Substitutions in a nanobody directed at a Rothia PqqD family protein

The target was a PqqD family protein from Rothia, with this sequence: MEKQIDPLYLRAEHTAFVYETDLDDSQEGSDKLYLANLLTSELLVLEGSGPVIWDLLDEPKTANTLMTQVAETFEVSVETVEGPVLSFLSSLENQGFVQH

The starting binder was this nanobody, numbered sequentially rather than by an antibody scheme: DVQLVESGGGLVQAGGSLRVSCAASGRTFNINRMGWFRQAPGKEREFVAAIEWSSGSTYYADSVKGRFTISRDSAKNTVYLQMNSLKPEDTAVYYCAALVRIFDSPGFIDISRLYWGQGTQVTVSS

Folding the sequences together gives this model.
């Protein structure tokens, strides 16, 4: 039985980011994160748990590893975060901020 | 898939008033915020004002507080900037910006993209 190869997701090249440190310091995942594609000048804003998930991509990871780490971070089941994490990766990839 | 069209720019004397507007069209059902930036010749684009679409909460750069008022018409997907007590240093191209939610997992993840208009010139003569 052959193992299925899971692709590694990573932050795309030419991505700059900065955390907003002003208003939302009271809750886990409350800070905003600004992402800019330095080639296109497109800008995304991540809110909620998105900044935490972006932090977890400081190293390349499979989707399964990422889901596990997100589930552990927010103390929920992997099943709870599977859909949202996959959609997050797809959304950022479609916008050119994540690749695999 | 969101288009922003500014209007209302022009020439005005110092101390005068001007109102600019920006209409959003296309995939507008998920607007998070709209606002205004400006860019004077040889300078970087700077924030002027923004309004949160659902709550109506407003934010202003210190340099325009008390002089400029941002407002919205949700039915027309239009944002307005009323500029009073205009100064020559307010001379710039004014850009409409819209932050549109492209992915939302309620209570968990929110991703928005920033869209820009083409700009409208405001010139304040002394």
């Amino acid at each position: 039985m052959e193992k299925q190869i899971d692709p590694l997701y990573l932050r795309a090249e030419h991505t700059a980011f900065v955390y907003e440190t002003d208003l939302d310091d009271s809750q886990e995942g409350s800070d905003k994160l600004y992402l800019a594609n330095l080639l296109t000048s497109e800008l995304l804003v991540l809110e909620g748990s998105g900044p935490v998930i972006w932090d977890l991509l400081d190293e390349p990871k499979t989707a399964n590893t990422l889901m596990t780490q997100v589930a552990e971070t927010f103390e929920v089941s992997v099943e709870t975060v599977e859909g949202p994490v996959l959609s997050f990766l797809s959304s950022l990839e479609n916008q050119g901020f994540v690749q695999h | 898939d969101v288009q922003l069209v500014e209007s209302g720019g022009g020439l005005v004397q110092a101390g005068g008033s001007l109102r600019v507007s920006c209409a959003a069209s296309g995939r507008t059902f998920n607007i998070n915020r709209m606002g205004w930036f400006r860019q004077a010749p040889g300078k970087e684009r700077e924030f002027v004002a923004a309004i949160e679409w659902s709550s109506g909460s407003t934010y202003y750069a210190d340099s325009v507080k008390g002089r400029f008022t941002i407002s919205r018409d949700s039915a027309k997907n239009t944002v307005y900037l009323q500029m009073n007590s205009l100064k020559p240093e307010d001379t710039a191209v004014y850009y409409c910006a819209a932050l549109v939610r492209i992915f939302d997992s309620p209570g968990f993840i929110d991703i928005s993209r920033l869209y820009w208009g083409q700009g409208t010139q405001v010139t304040v003569s002394s």

All structures and outcomes here came from computational prediction and scoring of the interface, not from measurement.

Candidate 1. R33D/I111W scored far below the starting design, which remained the current lead. Arg33, in the binder's CDR1 loop, had lain near the similarly charged target Lys32, while Ile111, in CDR3, had rested against target Leu46, Phe88 and Leu92. The candidate could not be placed reliably on the target. Aspartate should have eased the repulsion, so crowding by the bulky tryptophan was a plausible cause, though neither substitution was tested alone.

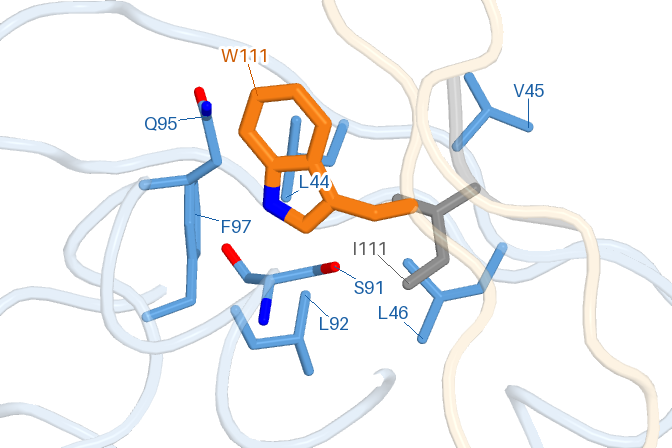
I111W is overlaid on the earlier design's pose, with the old side chain gray, the new one orange and target residues, including Leu44, Leu46 and Leu92, blue. Dashes in these pictures mark polar contacts in a single prediction; the text goes by what most predictions agree on, which may be fewer bonds.

Candidate 2. R113K gave a better predicted binder and became the current lead. In CDR3, Arg113 had lain against target Glu42 and Leu44, forming a salt bridge with Glu42 and a hydrogen bond to target Gln95. Lysine, which also carries a positive charge at the end of a flexible chain, kept all of these interactions. The contacts therefore did not explain the gain.

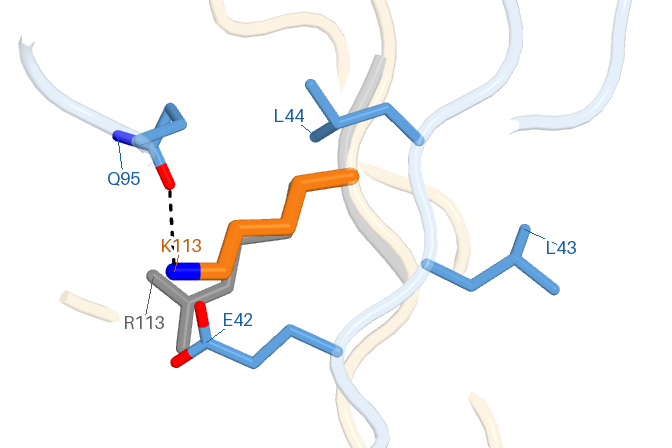
R113K is shown beside target Glu42, Leu43, Leu44 and Gln95.

Candidate 3. F103P/K113R was predicted to diminish binding greatly and was discarded. In the current lead, CDR3 residue Phe103 had touched Ser87 on a target helix, but the candidate had no dependable bound arrangement. Because K113R restored the original arginine, this was simply the starting design with Pro103. That pointed to proline, whose ring restricts the backbone and may have distorted the loop.

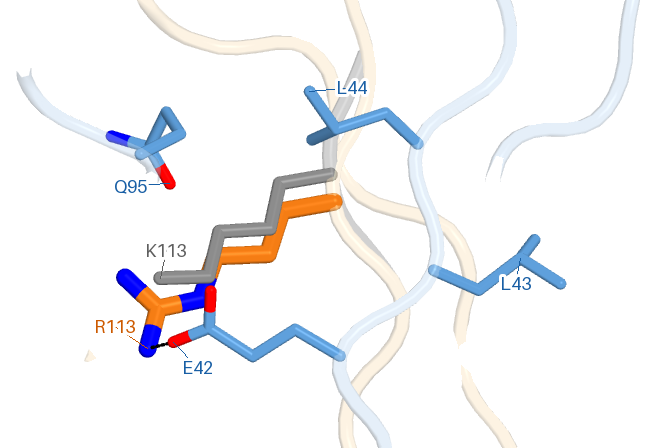
K113R appears with target Glu42, Leu44 and Gln95.

Candidate 4. F103L/D110S, both in CDR3, scored above the current lead and was carried forward. Where Phe103 had met target Ser87, the more flexible leucine also reached Phe88 and Ser91 on the same helix. Ser110 preserved the main-chain hydrogen bond to target Glu47 while removing the negative charge that Asp110 had held close to it. Closer packing and relief of repulsion were both reasonable explanations, and their shares could not be separated.

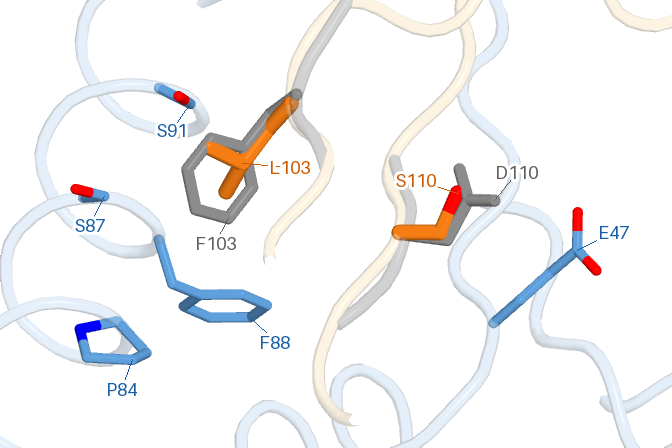
F103L/D110S is shown with target Glu47, Ser87, Phe88 and Ser91.

Candidate 5. I111N made a much poorer predicted binder and was rejected. The binder's Ile111 had occupied a hydrophobic patch formed by Leu44 and Leu46 on a target strand and Phe88 and Leu92 on the neighboring helix. With asparagine, no trustworthy complex emerged. Its amide would find few hydrogen-bond partners among those side chains, so the cost of burying a polar group probably accounted for the loss.

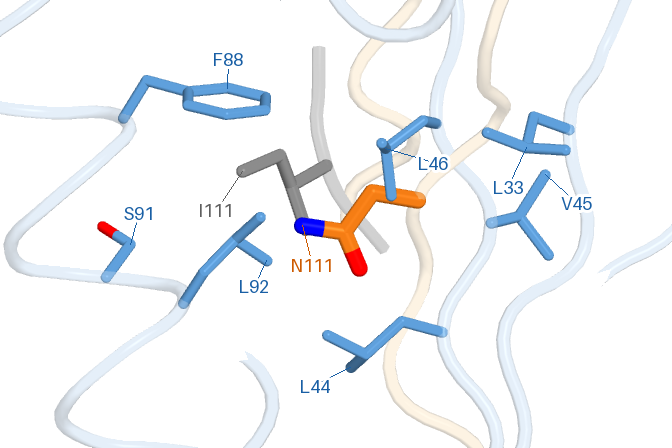
I111N is superimposed on the earlier design's pose among target Leu44, Leu46, Phe88 and Leu92.

Candidate 6. S105T/I109V, in CDR3, was predicted to boost binding and became the current lead. Ser105 had only grazed target Pro84, whereas threonine, with its extra methyl group, settled against it. The smaller Val109 retained target Phe88 but gave up Ile53 and Pro84. Meanwhile the binder's Phe108 left target Phe74 and gained Ile53 and Val70. The loop may have fitted the helices better overall, but neither substitution could be credited individually.

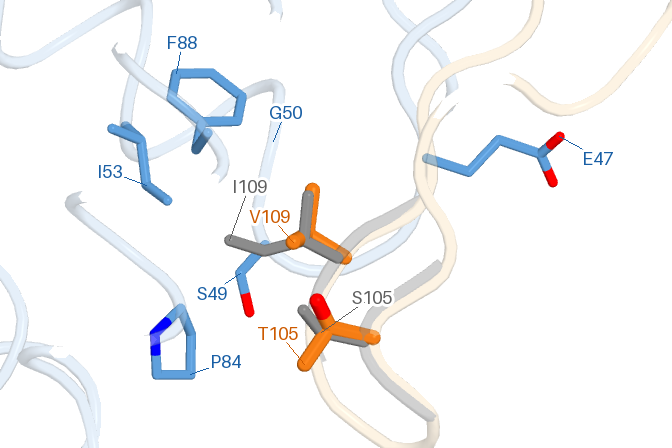
S105T/I109V is shown near target Ile53, Pro84 and Phe88.

Candidate 7. R101P/P106G scored about level with the current lead and was not adopted. Neither CDR3 position made lasting contact with the target, before or after. Elsewhere, binder Leu99 lost target Val45, binder Leu103 lost target Phe88, and binder Phe108 exchanged target Ile53 for Phe74. Such rearrangements apparently carried little net cost, which cautioned against reading much into any single packing contact.

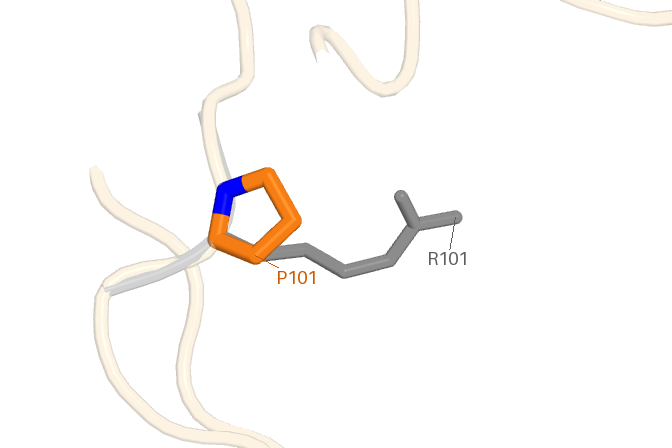
R101P is shown with no target residue close enough to be drawn.

Candidate 8. N32Y/P106G left predicted binding essentially unchanged, and the current lead stood. In CDR1, Asn32 had only brushed target Glu47, and the larger tyrosine did no more. Gly106 again had no consistent partner. Binder Phe108 traded target Ile53 for Phe74, while binder Leu99 and Leu103 lost target Val45 and Ser91, respectively. An aromatic ring at this margin of the interface seemed to find little to cover.

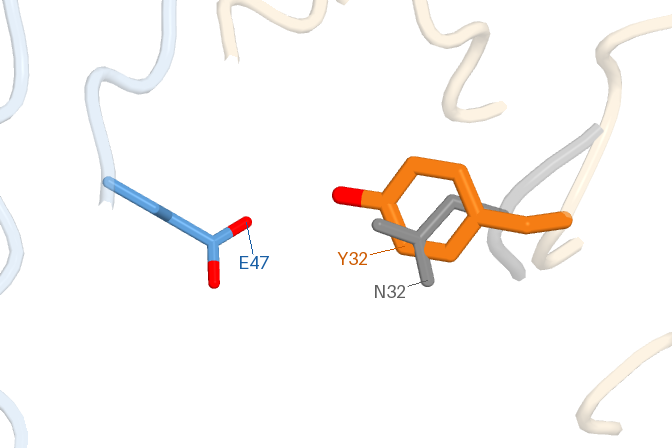
N32Y appears alongside target Glu47.

Candidate 9. K113L scored below the current lead, so lysine was retained. Leucine still lay against target Leu44, but it lost the packing and salt bridge with target Glu42 and the hydrogen bond to target Gln95. As a lone substitution, it suggested that hydrocarbon contact was only part of what this position offered, and that the charged tip also contributed.

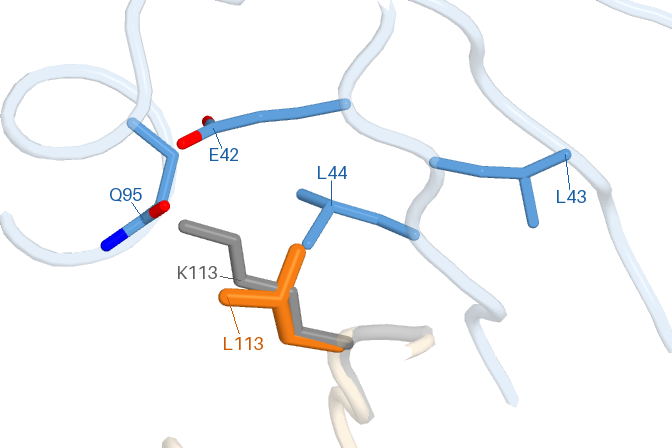
K113L is shown with target Glu42, Leu44 and Gln95.

Candidate 10. I102W/V109H was a far poorer predicted binder and was set aside. In CDR3, Ile102 had leaned on target Gln95, which tryptophan scarcely reached. His109 kept valine's contact with target Phe88, added Gly48, Ser49 and Pro84, and formed hydrogen bonds to Ser49 and the Pro84 backbone. However, binder Leu103 lost target Phe88 and Ser91, and binder Phe108 gave up packing against target Ser49 while gaining Thr80. The larger side chains may have displaced their neighbors at a cost that the new hydrogen bonds could not repay.

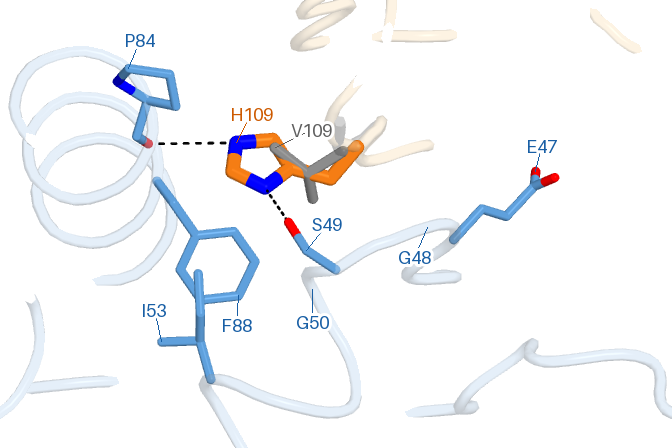
V109H is shown among target Gly48, Ser49, Pro84 and Phe88.

Candidate 11. F108H was predicted to diminish binding sharply and was not kept. The binder's Phe108 had nestled among target Ser49, Ile53, Val70, Val81 and Pro84, a largely nonpolar helical surface. Histidine maintained the backbone hydrogen bonding to Ser49 but packed only against Pro84, and binder Leu103 also lost target Phe88 and Ser91. The smaller, more polar ring apparently could not fill this site as phenylalanine had.

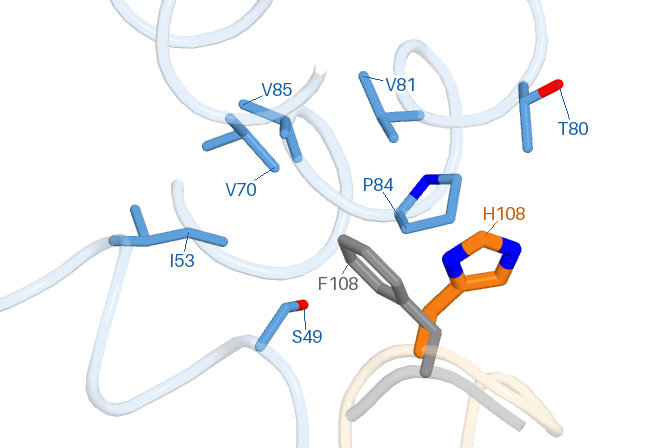
F108H appears with target Ser49, Ile53, Val70, Val81 and Pro84.

Candidate 12. F108L/L114I scored far below the current lead and was dropped. Like histidine, Leu108 held the backbone hydrogen bonds to target Ser49 but retained only Pro84 as a packing partner, and binder Leu103 lost target Ser91. Farther along CDR3, Ile114 reproduced leucine's main-chain hydrogen bond and packing with target Leu43. The visible losses thus centered on position 108, hinting that hydrophobicity without sufficient reach was inadequate, although a cost from Ile114 could not be excluded.

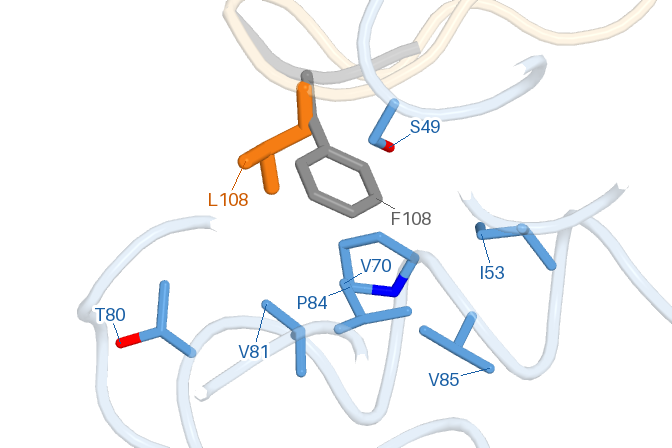
F108L is shown with target Ser49, Ile53, Val70, Val81 and Pro84.

Candidate 13. L103P/K113R yielded a much poorer predicted binder, leaving the current lead in place. Binder Leu103 had covered target Ser87, Phe88 and Ser91, and binder Lys113 had paired with target Glu42. The new complex was too uncertain for contacts to be assigned. Arginine had earlier made the same interactions as lysine, albeit with a lower score, so proline was again the likelier source of so large a loss.

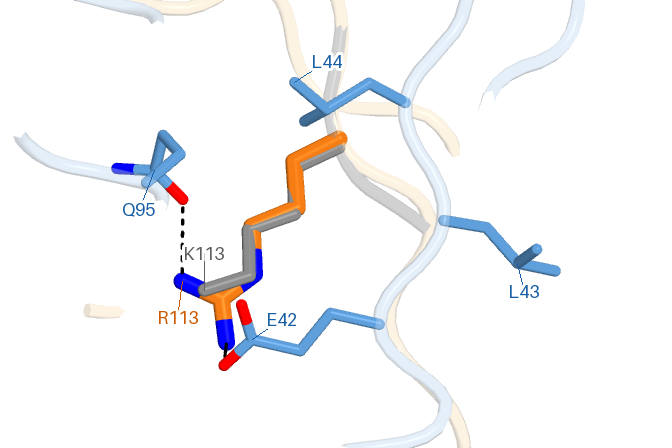
K113R is shown near target Glu42, Leu43, Leu44 and Gln95.

Candidate 14. With F108N/I111N, the design scored far below the current lead and was rejected. Small polar amides replaced both the ring that had met target Ile53, Val70 and Val81 and the branched chain that had met target Leu44, Leu46, Phe88 and Leu92. No reliable binding geometry was found. I111N alone had already had that effect, so the pair revealed little about Asn108 itself.

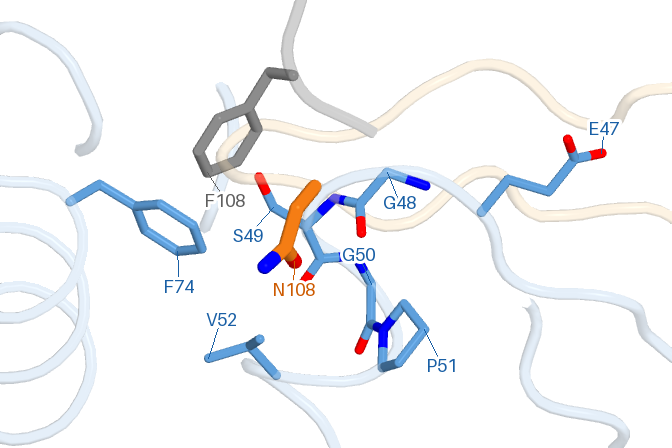
F108N is laid onto the earlier design's pose near target Gly48, Ser49, Gly50 and Phe74.

Candidate 15. I102F/F108Y was predicted to diminish binding substantially and was not carried forward. Phe102 kept the contact with target Gln95 and added Leu44. Tyr108 preserved the backbone hydrogen bonds to target Ser49 but lay against Thr80 and Pro84, away from Ile53, Val70 and Val81. Binder Leu103 also lost target Phe88 and Ser91. The tyrosine hydroxyl may have been hard to accommodate in the nonpolar site, though the paired substitution left the cause uncertain.

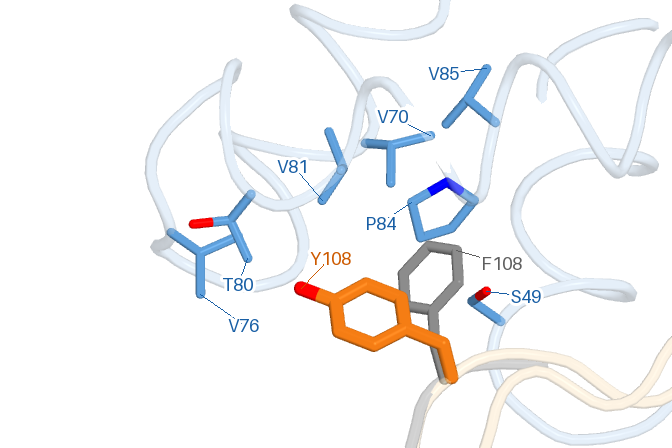
F108Y appears beside target Ser49, Val70, Thr80, Val81 and Pro84.

Candidate 16. R33I/S112D was a far poorer predicted binder and was discarded. Isoleucine removed the positive charge near target Lys32, while aspartate replaced a serine whose main chain had been hydrogen-bonded to that of target Val45. The prediction gave no credible placement, so contacts could not settle the cause. Aspartate may have suited pairing with a strand bearing target Glu42 and Glu47 poorly, or binder Arg33 may have mattered in some unseen way.

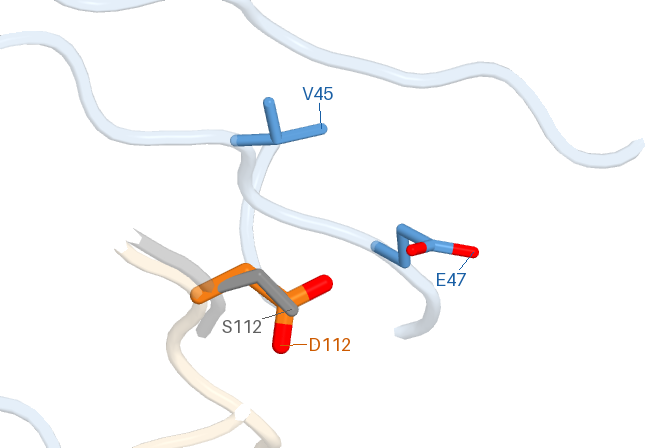
S112D is overlaid on the earlier design's pose beside target Val45 and Glu47.

Candidate 17. I111A scored below the current lead, and isoleucine stayed. Alanine gave up the packing against target Leu44, Leu46, Phe88 and Leu92 and merely skimmed Val45 and Leu46, while binder Ile102 picked up target Leu44. The penalty was milder than with asparagine, suggesting that underfilling this hydrophobic patch cost less than placing a polar group in it.

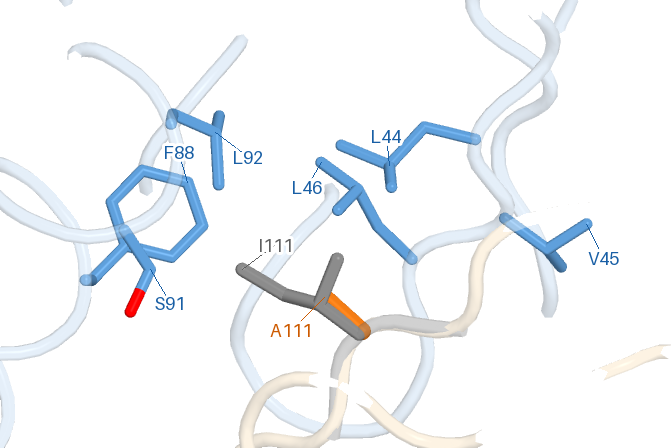
I111A is shown among target Leu44, Val45, Leu46, Phe88 and Leu92.

Candidate 18. L103T/S110R was predicted to diminish binding greatly and was not adopted. Arg110 kept the main-chain hydrogen bond to target Glu47 and added packing and a salt bridge with it. Thr103, however, only grazed target Ser91, where leucine had spanned Ser87, Phe88 and Ser91. Binder Thr105 lost target Pro84, and binder Phe108 shifted from target Ile53 to Phe74. Any benefit from the new charge pair seemed to be outweighed by poorer packing along the helix.

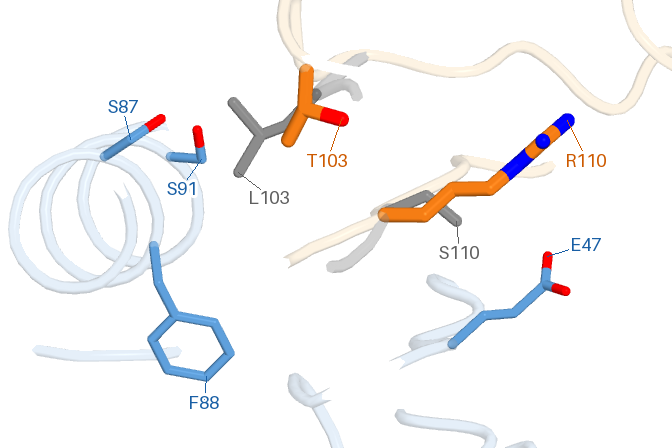
L103T/S110R appears with target Glu47, Ser87, Phe88 and Ser91.

Candidate 19. I102S/L114F scored far below the current lead and was rejected. Phe114 kept leucine's main-chain hydrogen bond and packing with target Leu43 and also reached Val45. Ser102 made only glancing contact with target Ser91 and Gln95, where isoleucine had rested on Gln95. Binder Lys113 lost its hydrogen bond to that glutamine, while binder Phe108 gained target Val85. Weaker support around Gln95 was a plausible explanation, but the bulkier Phe114 might also have contributed.

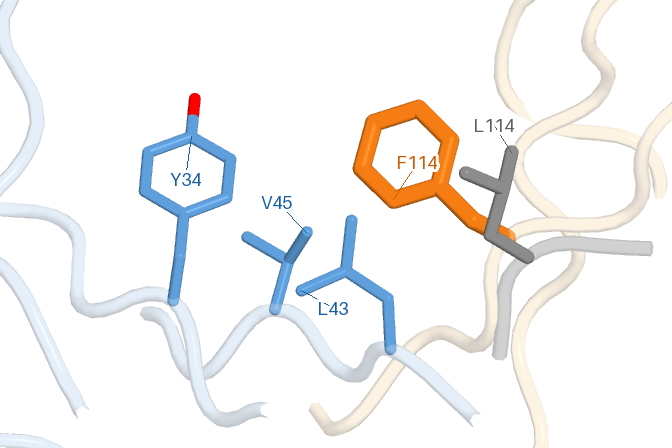
L114F is shown beside target Tyr34, Leu43 and Val45.

The best design overall was candidate 6, which carried F103L/S105T/I109V/D110S/R113K. It scored far above the starting nanobody, and its interface was predicted with moderate confidence. Its sequence was: DVQLVESGGGLVQAGGSLRVSCAASGRTFNINRMGWFRQAPGKEREFVAAIEWSSGSTYYADSVKGRFTISRDSAKNTVYLQMNSLKPEDTAVYYCAALVRILDTPGFVSISKLYWGQGTQVTVSS

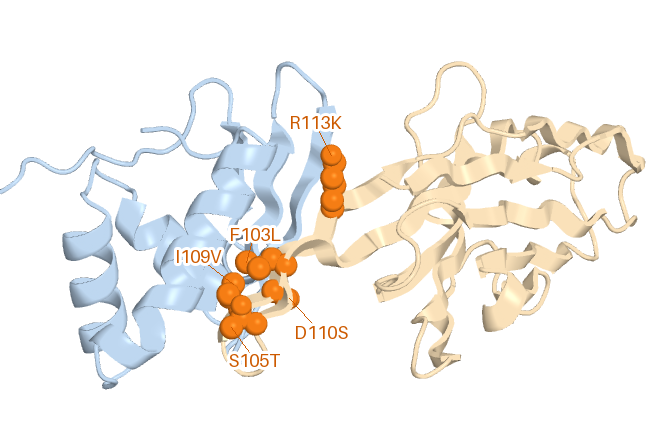
The final complex is shown with the target pale blue, the binder pale orange and the side chains that differ from the start as orange spheres.

The predictions favored a binder whose CDR3 paired with a target strand and filled the nonpolar surfaces beside it. The main chains of binder Ser110, Ser112 and Leu114 bonded to target Glu47, Val45 and Leu43, respectively. The clearest side-chain preferences were at binder positions 108, 111 and 113. Position 108 favored phenylalanine, reaching target Ile53, Val70 and Val81. Position 111 favored isoleucine, bridging target Leu44, Leu46, Phe88 and Leu92. Position 113 favored a positive charge near target Glu42, with lysine ahead of arginine.

Support for the other binder positions came largely from paired substitutions and was less direct. It favored aliphatic side chains at 102 and 103 along the target helix, threonine at 105, a compact valine at 109 and a neutral serine at 110 beside target Glu47. Changes at binder positions 32, 101 and 106 made little difference. The predictions argued against proline at 103, polar or undersized residues at 108 and 111, and, more tentatively, extra bulk at 102, 109 or 111 and aspartate at 112. Candidates that gained a hydrogen bond or salt bridge while losing hydrophobic packing were poorer predicted binders.